# Reworking a nanobody against a Rieske domain-containing protein

The target, a Rieske domain-containing protein from Phycisphaerales (possibly a single domain of it): MANWHPTVDENELSEDTPQAVTVEGESIVLCKVKDQVTAFINSCPHAGLPLDSGDVTDGVLTCPFHGYTFNVCTGKNTTFETDPALKQFPVRIVDGKVEVQVEE

The starting nanobody (VHH): QVQLVESGGGSVQPGESLRLSCQASGRSISLFSMAWYRQAPGKQRELVARISDDGSTDYGDSAWGRFTISRDNTRNTVYLQMTSLNVEDTAVYYCNGERSGGGTVLFVREYWGRGTQVTVSS

Here is the predicted structure of the unmutated complex.
Amino acid sequence: MANWHPTVDENELSEDTPQAVTVEGESIVLCKVKDQVTAFINSCPHAGLPLDSGDVTDGVLTCPFHGYTFNVCTGKNTTFETDPALKQFPVRIVDGKVEVQVEE
Amino acid sequence: QVQLVESGGGSVQPGESLRLSCQASGRSISLFSMAWYRQAPGKQRELVARISDDGSTDYGDSAWGRFTISRDNTRNTVYLQMTSLNVEDTAVYYCNGERSGGGTVLFVREYWGRGTQVTVSS
């Protein structure tokens, strides 16, 4: 069953600044890009290392450990287009609160 | 930022009609999917009716054949016309608006009104 879980207020997020949250035991990165908030697994698909200390520029996250790049809005690998994408989660903002949908 | 304010609730007898209004402010609702939900005491909030930005409608089981949702984008208002009301329709009715973030289906913004009470009793 997939449920919506509150996380942070939208005003706690900064543009192009990844922020890790824990939802139902999952480490998830929230990233604000323009008028959107995206959520994806805090685990690089290549080595499983955290992504929340990575740099985000123009909607592209660079993994801090191996330098692979990902589009934060689509999850697609932008260094090697055929490599695994980031697992994404649905996000909604309800009256300023960022909520993420996670399978339980 | 969008604010939604419901009106038109009240007390009526079984078989009567009511028209609820939802006035939006802050932004045009022309690109929004708008909906009415209701919550009776001790029950979960349930969908009553939804109307897409293109005018397509979808109705919950409780509303089938009796309720009509409509929108007037020039007045930034959504309506719920309720007919043949019965005591089971007693609930707080909430206006809801959604707008997707554009580039992905995984992100939406939602807005809720504070509700208007509808009471049906003899």
């Amino acid at each position: 069953m997939a449920n919506w879980h509150p996380t942070v207020d939208e005003n706690e997020l900064s543009e192009d600044t990844p922020q890790a949250v824990t939802v139902e035991g999952e480490s998830i990165v929230l990233c604000k890009v323009k008028d959107q908030v995206t959520a994806f697994i805090n685990s690089c698909p290549h080595a499983g290392l955290p992504l929340d200390s990575g740099d985000v520029t123009d909607g592209v996250l660079t993994c801090p450990f191996h330098g692979y790049t990902f589009n934060v809005c689509t999850g697609k690998n932008t260094t090697f287009e055929t490599d695994p994408a980031l697992k994404q989660f649905p996000v909604r903002i309800v009256d300023g609160k960022v909520e993420v949908q996670v399978e339980e | 930022q969008v604010q939604l304010v419901e009106s038109g609730g009240g007390s009526v007898q079984p078989g009567e009609s009511l028209r609820l209004s939802c006035q939006a402010s802050g932004r045009s609702i022309s690109l929004f999917s708008m909906a009415w939900y209701r919550q009776a005491p001790g029950k979960q909030r349930e969908l009553v009716a939804r109307i897409s930005d293109d005018g397509s409608t979808d109705y919950g089981d409780s509303a089938w054949g009796r309720f009509t949702i409509s929108r007037d984008n020039t007045r930034n208002t959504v309506y719920l016309q309720m007919t043949s009301l019965n005591v089971e329709d007693t609930a707080v009715y909430y206006c809801n608006g959604e707008r997707s973030g554009g580039g992905t289906v995984l992100f939406v913004r939602e807005y809720w009104g504070r509700g208007t009470q509808v009471t049906v009793s003899s």

The site centred on the target's V91–V94 strand, with D35, Q36, V37 and E10 nearby. The binder's CDR3 lay along that strand, making backbone hydrogen bonds through L106, V108 and E110. Numbering runs sequentially along each chain and follows no antibody scheme. All structures and binding effects here were computed, and none was measured.

## The CDR3 strand

The first variant was E110S. Binder E110 had formed a salt bridge with target R92, rested against V94 and made backbone hydrogen bonds with I93 and D95. The prediction was that serine would make the binder less potent. No reliable bound structure emerged, but losing the charge and reach of glutamate may have loosened this end of the strand.

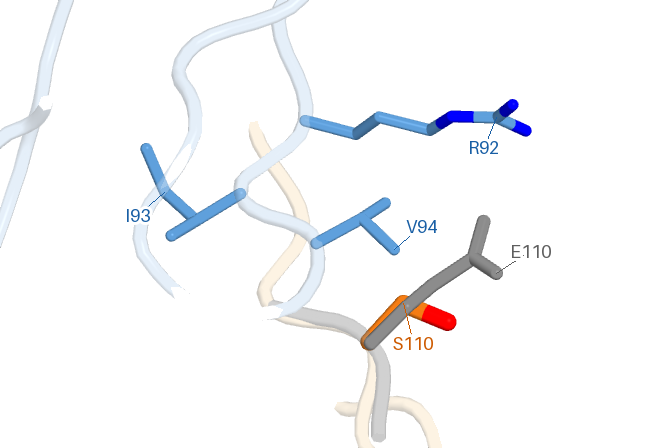
E110S near target R92, I93 and V94, with the old side chain gray, the new one orange and target residues blue. In every panel, a dashed line is a polar contact in that particular model; the text counts only contacts that most of the models share.

Next came V108E, replacing a valine that lay against target R92 and paired its backbone with V91 and I93. The computed verdict was a badly impaired binder, with no dependable placement. Glutamate might seem a natural partner for R92, but valine favors an extended backbone, which probably mattered more.

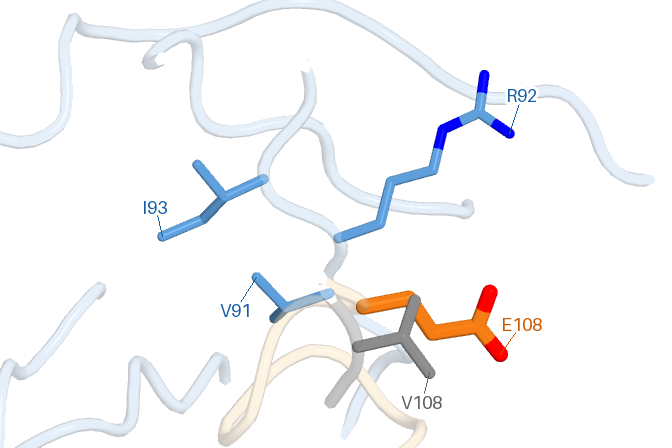
V108E, laid onto the earlier design's pose, beside target V91, R92 and I93.

G103Y and L106I were tried together. G103 had no consistent target contact, while L106 touched target Q88 and P90 and hydrogen-bonded to the V91 backbone. This variant was predicted to bind less tightly than the starting design, and its position was uncertain. Either a bulky ring in the loop or earlier branching at 106 could have been responsible.

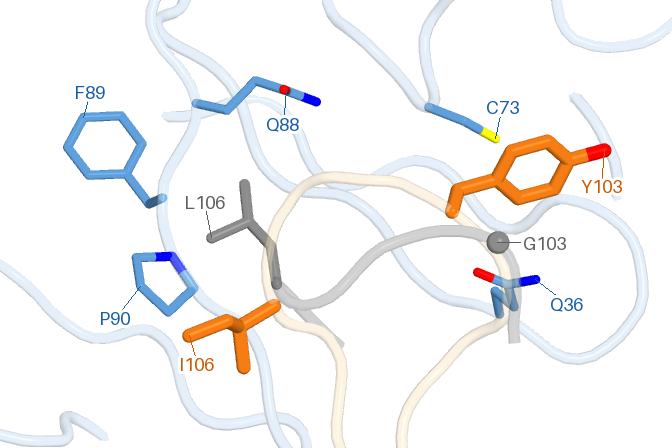
G103Y and L106I with target Q36, C73, Q88, F89 and P90.

## The acidic patch at target E10 and D35

R109K altered an arginine that formed salt bridges with target E10 and D35, hydrogen-bonded to the D35 backbone and leaned on I93. The replacement sharply reduced predicted affinity and left the binding mode unresolved. Lysine keeps the charge, so the likely loss was arginine's broad guanidinium group, which can engage several acceptors at once.

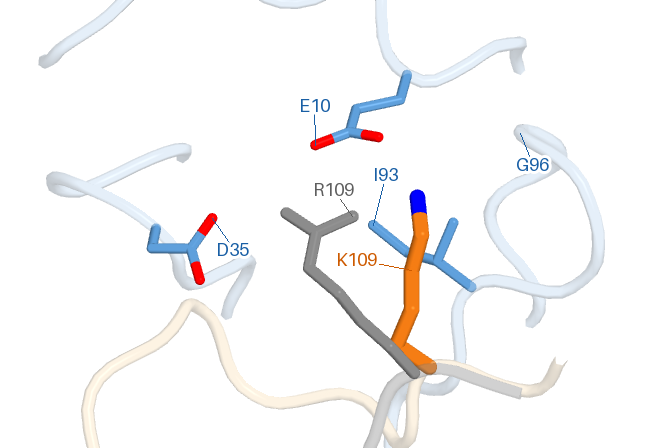
R109K, laid onto the earlier design's pose, with target E10, D35, I93 and G96.

R109I put a hydrocarbon in place of the same arginine and its links to E10 and D35. Modelling suggested a less potent binder, again without a trustworthy pose. Isoleucine could plausibly lie against target I93, but it offers the acids nothing.

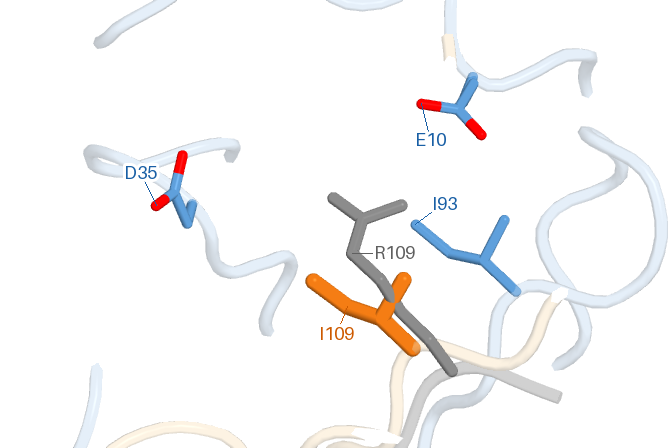
R109I beside target E10, D35 and I93.

## The CDR3 turn near target Q36

G101Q replaced a glycine whose backbone hydrogen-bonded to target Q36. The computed verdict was a roughly equivalent binder, so the starting design was kept. Q101 made no lasting target contact, suggesting that the original bond was dispensable and that this position had room for a side chain.

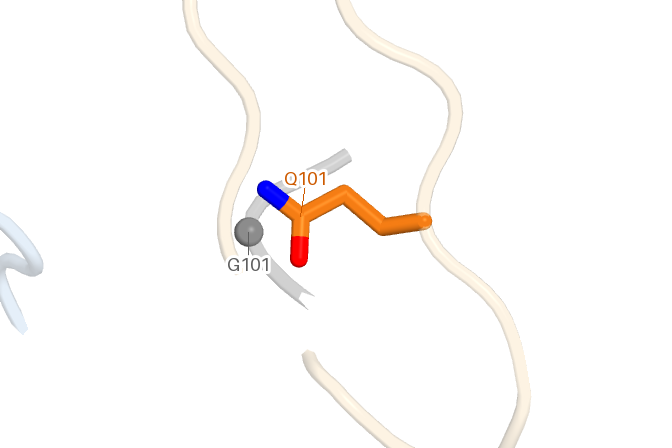
G101Q, with the old binder laid onto the new pose and no target residue near enough to draw.

V105P changed a valine that had no regular contact with the target. This variant was predicted to bind more tightly and became the best design so far. P105 only grazed target C73, but neighbouring binder T104 now nestled against Q36 and gained hydrogen bonds to it. Proline restricts the backbone, so it probably helped by holding the turn in a useful shape.

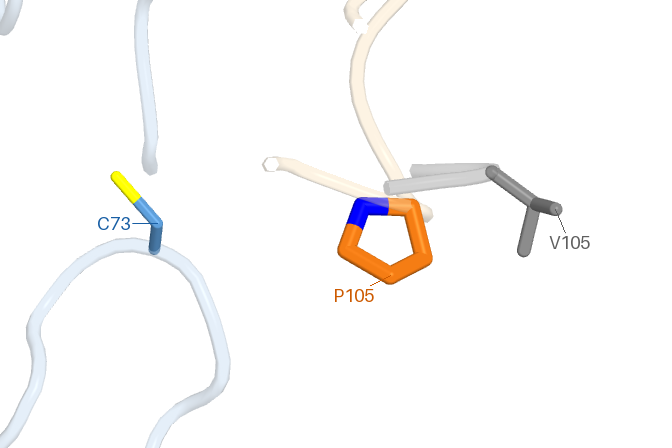
V105P next to target C73.

## Side chains along the paired strand

With P105 in place, L106Y was combined with R109K. L106 now touched target Q88, F89 and P90 while pairing with V91, and R109 still bridged E10 and D35. The pair greatly lowered predicted affinity and gave no credible complex. R109K had been damaging alone, so this said little about tyrosine.

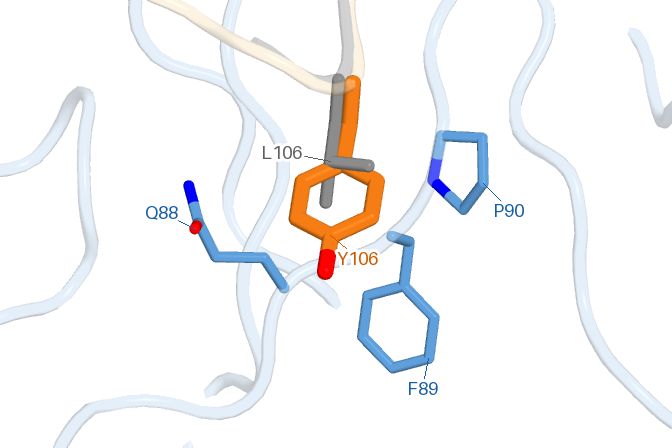
L106Y with target Q88, F89 and P90.

Another variant carried L106P, F107Y and V108Y. L106 and V108 had paired with the target strand, and F107 had sat among target Q36, V37, V91 and I93. The trio was expected to leave the binder far less potent than the best design so far, and it could not be placed reliably. Proline suits strands poorly and the tyrosines added bulk and polarity, though their effects could not be separated.

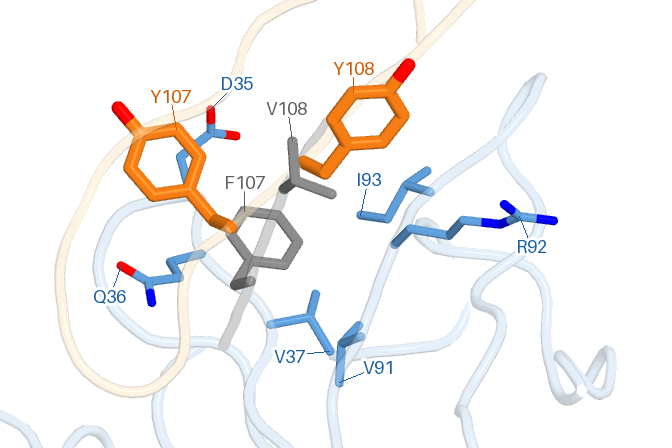
F107Y and V108Y among target D35, Q36, V37, V91, R92 and I93.

L106Y, F107L and R109A together altered the leucine by target Q88–P90, the phenylalanine over V91 and I93, and the arginine at E10 and D35. The modelled verdict was a severely impaired binder with no settled pose. Losing the arginine's salt bridges could have been enough, leaving the other replacements unjudged.

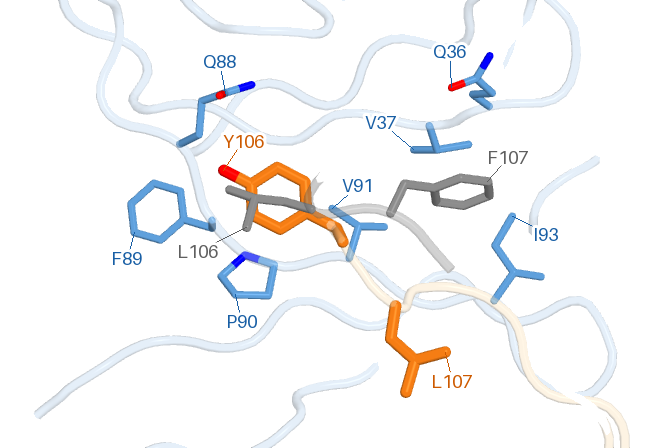
L106Y and F107L, laid onto the earlier design's pose, with target Q36, V37, Q88–V91 and I93.

## The loop facing target D35 and Q36

G101Y came with G103D. The G101 backbone had bonded to target Q36, and G103 had just brushed Q36, C73 and T74. This variant was predicted to bind more tightly than the best design so far, and both replacements were carried forward. Y101 hydrogen-bonded to target D35 and lay against D35 and Q36, while D103 stayed peripheral.

Elsewhere, binder R27 took over a salt bridge to D35 from binder R99, and binder E110 and W112 gained backbone hydrogen bonds with target D95. Target R92 lost its contact with V108 and its salt bridge with E110. The tyrosine's ring and hydroxyl offered a plausible explanation for the gain, but neither replacement was tested alone.

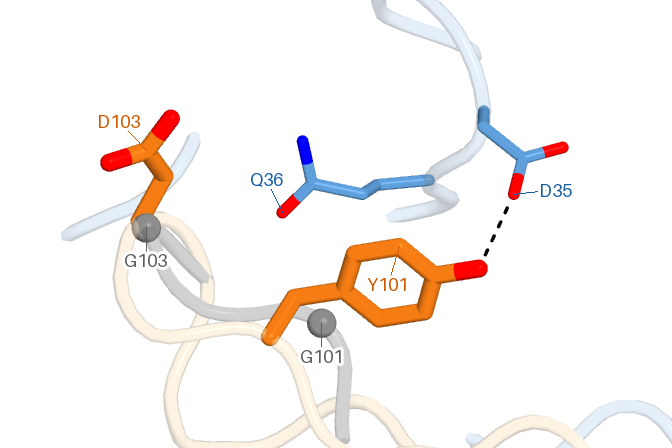
G101Y and G103D beside target D35 and Q36.

## Contacts from target Q88 to D95

L106I was then tried by itself, where leucine touched target Q88 and paired with V91. It reduced predicted affinity. I106 kept the backbone bond but lost Q88, and binder T104 lost part of its hold on Q36. Branching closer to the backbone apparently shortened the side chain's reach and disturbed the adjacent turn.

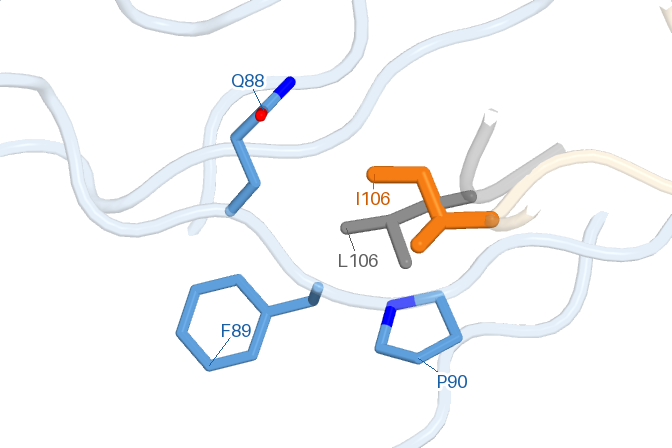
L106I near target Q88, F89 and P90.

R109I was revisited on this background, again removing the arginine's bonds to target E10 and D35. The calculation pointed to a much less potent binder. I109 did settle against target I93, but the salt bridges were gone, as was T104's backbone bond to Q36. Nonpolar contact seemed a poor exchange for the charged network.

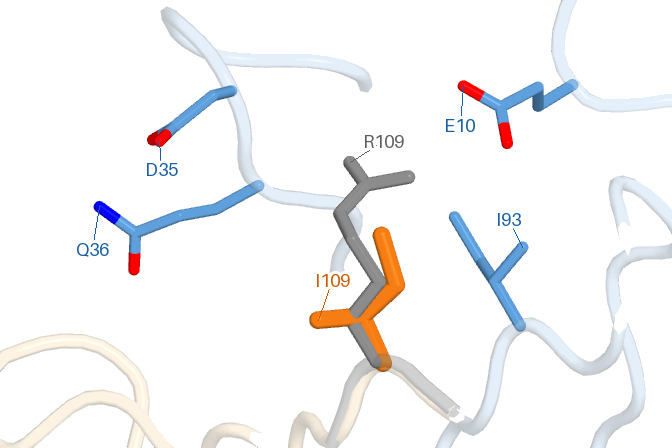
R109I with target E10, D35, Q36 and I93.

S33T, Y101N and L106P formed the next variant. Binder S33, in CDR1, had no persistent target contact, Y101 engaged target D35 and Q36, and L106 met Q88 and V91. The predicted verdict was a heavily impaired binder, with no convincing placement. Removing the ring and putting proline into the strand were both reasonable suspects.

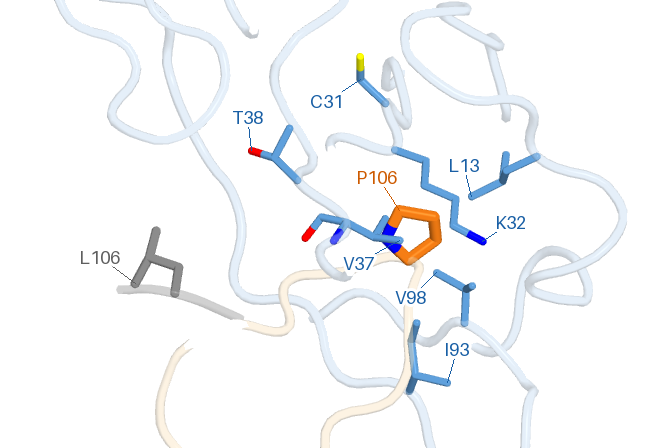
L106P, laid onto the earlier design's pose, with target L13, C31, K32, V37, T38, I93 and V98.

P105N, R109L and Y111I changed the proline skimming target C73, the arginine bridging E10 and D35, and a tyrosine lightly touching D95. This variant was computed to bind far less tightly than the best design so far, and its pose was doubtful. It gave up both the turn's constraint and the arginine's charge, either of which could have contributed.

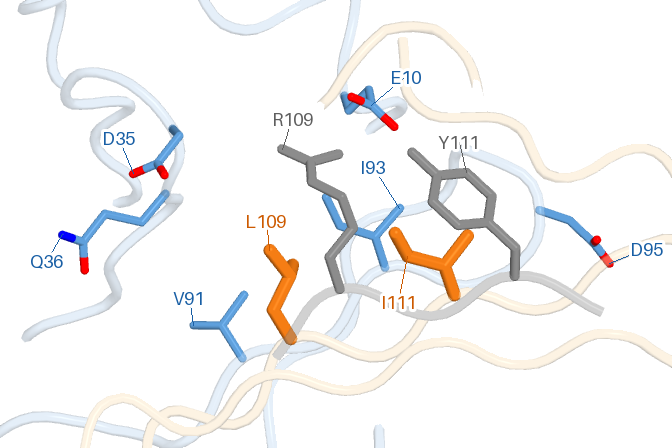
R109L and Y111I with target E10, D35, Q36, V91, I93 and D95.

## The patch around target V37, V91 and I93

L106Y, F107S and Y111H were combined. L106 had touched target Q88, F107 had covered Q36, V37, V91 and I93, and Y111 had brushed D95. Together they cut predicted affinity steeply. Y106 met target P90 and still paired with V91, H111 hydrogen-bonded to D95, and S107 touched Q36 and bonded to the V37 backbone. However, position 107 no longer covered V91 or I93, and binder T104 let go of Q36. The new polar bonds probably could not repay those losses.

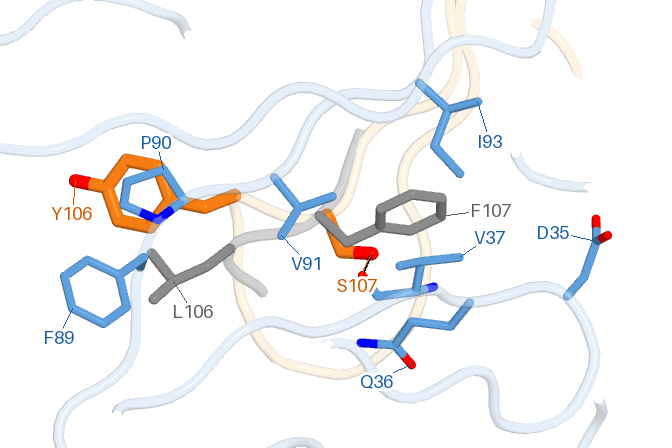
F107S and L106Y among target D35, Q36, V37, F89, P90, V91 and I93.

D54G, G102T and F107L were made together. Neither binder D54, in CDR2, nor G102 held a stable target contact, while F107 occupied the same largely nonpolar patch. The prediction was a more potent binder, and all three were kept. L107 retained target Q36, V91 and I93 but not V37, and R109 regained I93. G54 and T102 still made no regular contact, Y101 no longer lay against D35, and T104 loosened on Q36. Leucine appeared sufficient for the patch, but these contacts did not clearly explain the gain.

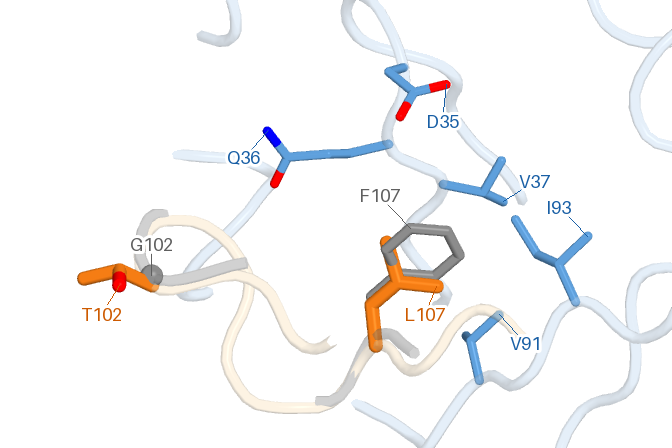
F107L and G102T near target D35, Q36, V37, V91 and I93.

## The whole interface

The best design overall carried D54G, G101Y, G102T, G103D, V105P and F107L. It had a confidently modelled interface and was predicted to bind far better than the start.

Its sequence: QVQLVESGGGSVQPGESLRLSCQASGRSISLFSMAWYRQAPGKQRELVARISDGGSTDYGDSAWGRFTISRDNTRNTVYLQMTSLNVEDTAVYYCNGERSYTDTPLLVREYWGRGTQVTVSS

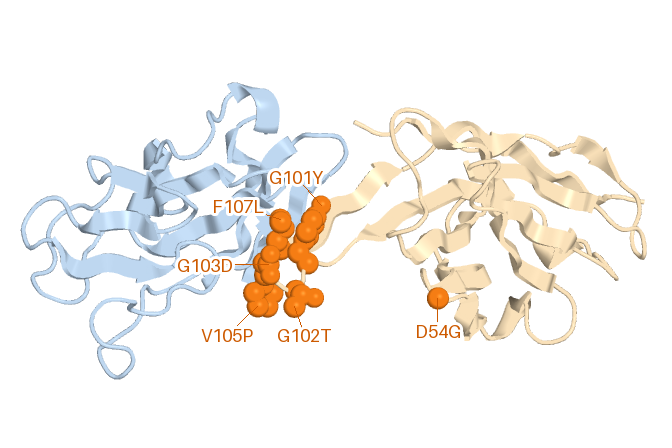
The final complex, with the target pale blue, the binder pale orange and side chains that differ from the start as orange spheres.

The predictions favored an extended CDR3 whose positions 106, 108 and 110 paired with the backbone of target V91, I93 and D95. They preferred leucine at 106, reaching Q88, and valine at 108. Glutamate beat serine at 110, although its salt bridge to R92 did not persist. Position 107 appeared to need a sizeable hydrophobic side chain, phenylalanine or leucine, over target V91 and I93. The clearest preference was arginine at 109 for target E10 and D35, since every variant lacking it fared worse.

In the preceding turn, the predictions favored proline at 105, with T104 bonding to target Q36. Tyrosine at 101, introduced alongside D103, suited D35 and Q36. They argued against replacing R109 even with lysine, and against isoleucine at 106 or glutamate at 108. Proline or tyrosine at 106 and serine at 107 also looked unpromising, though these appeared only in combinations.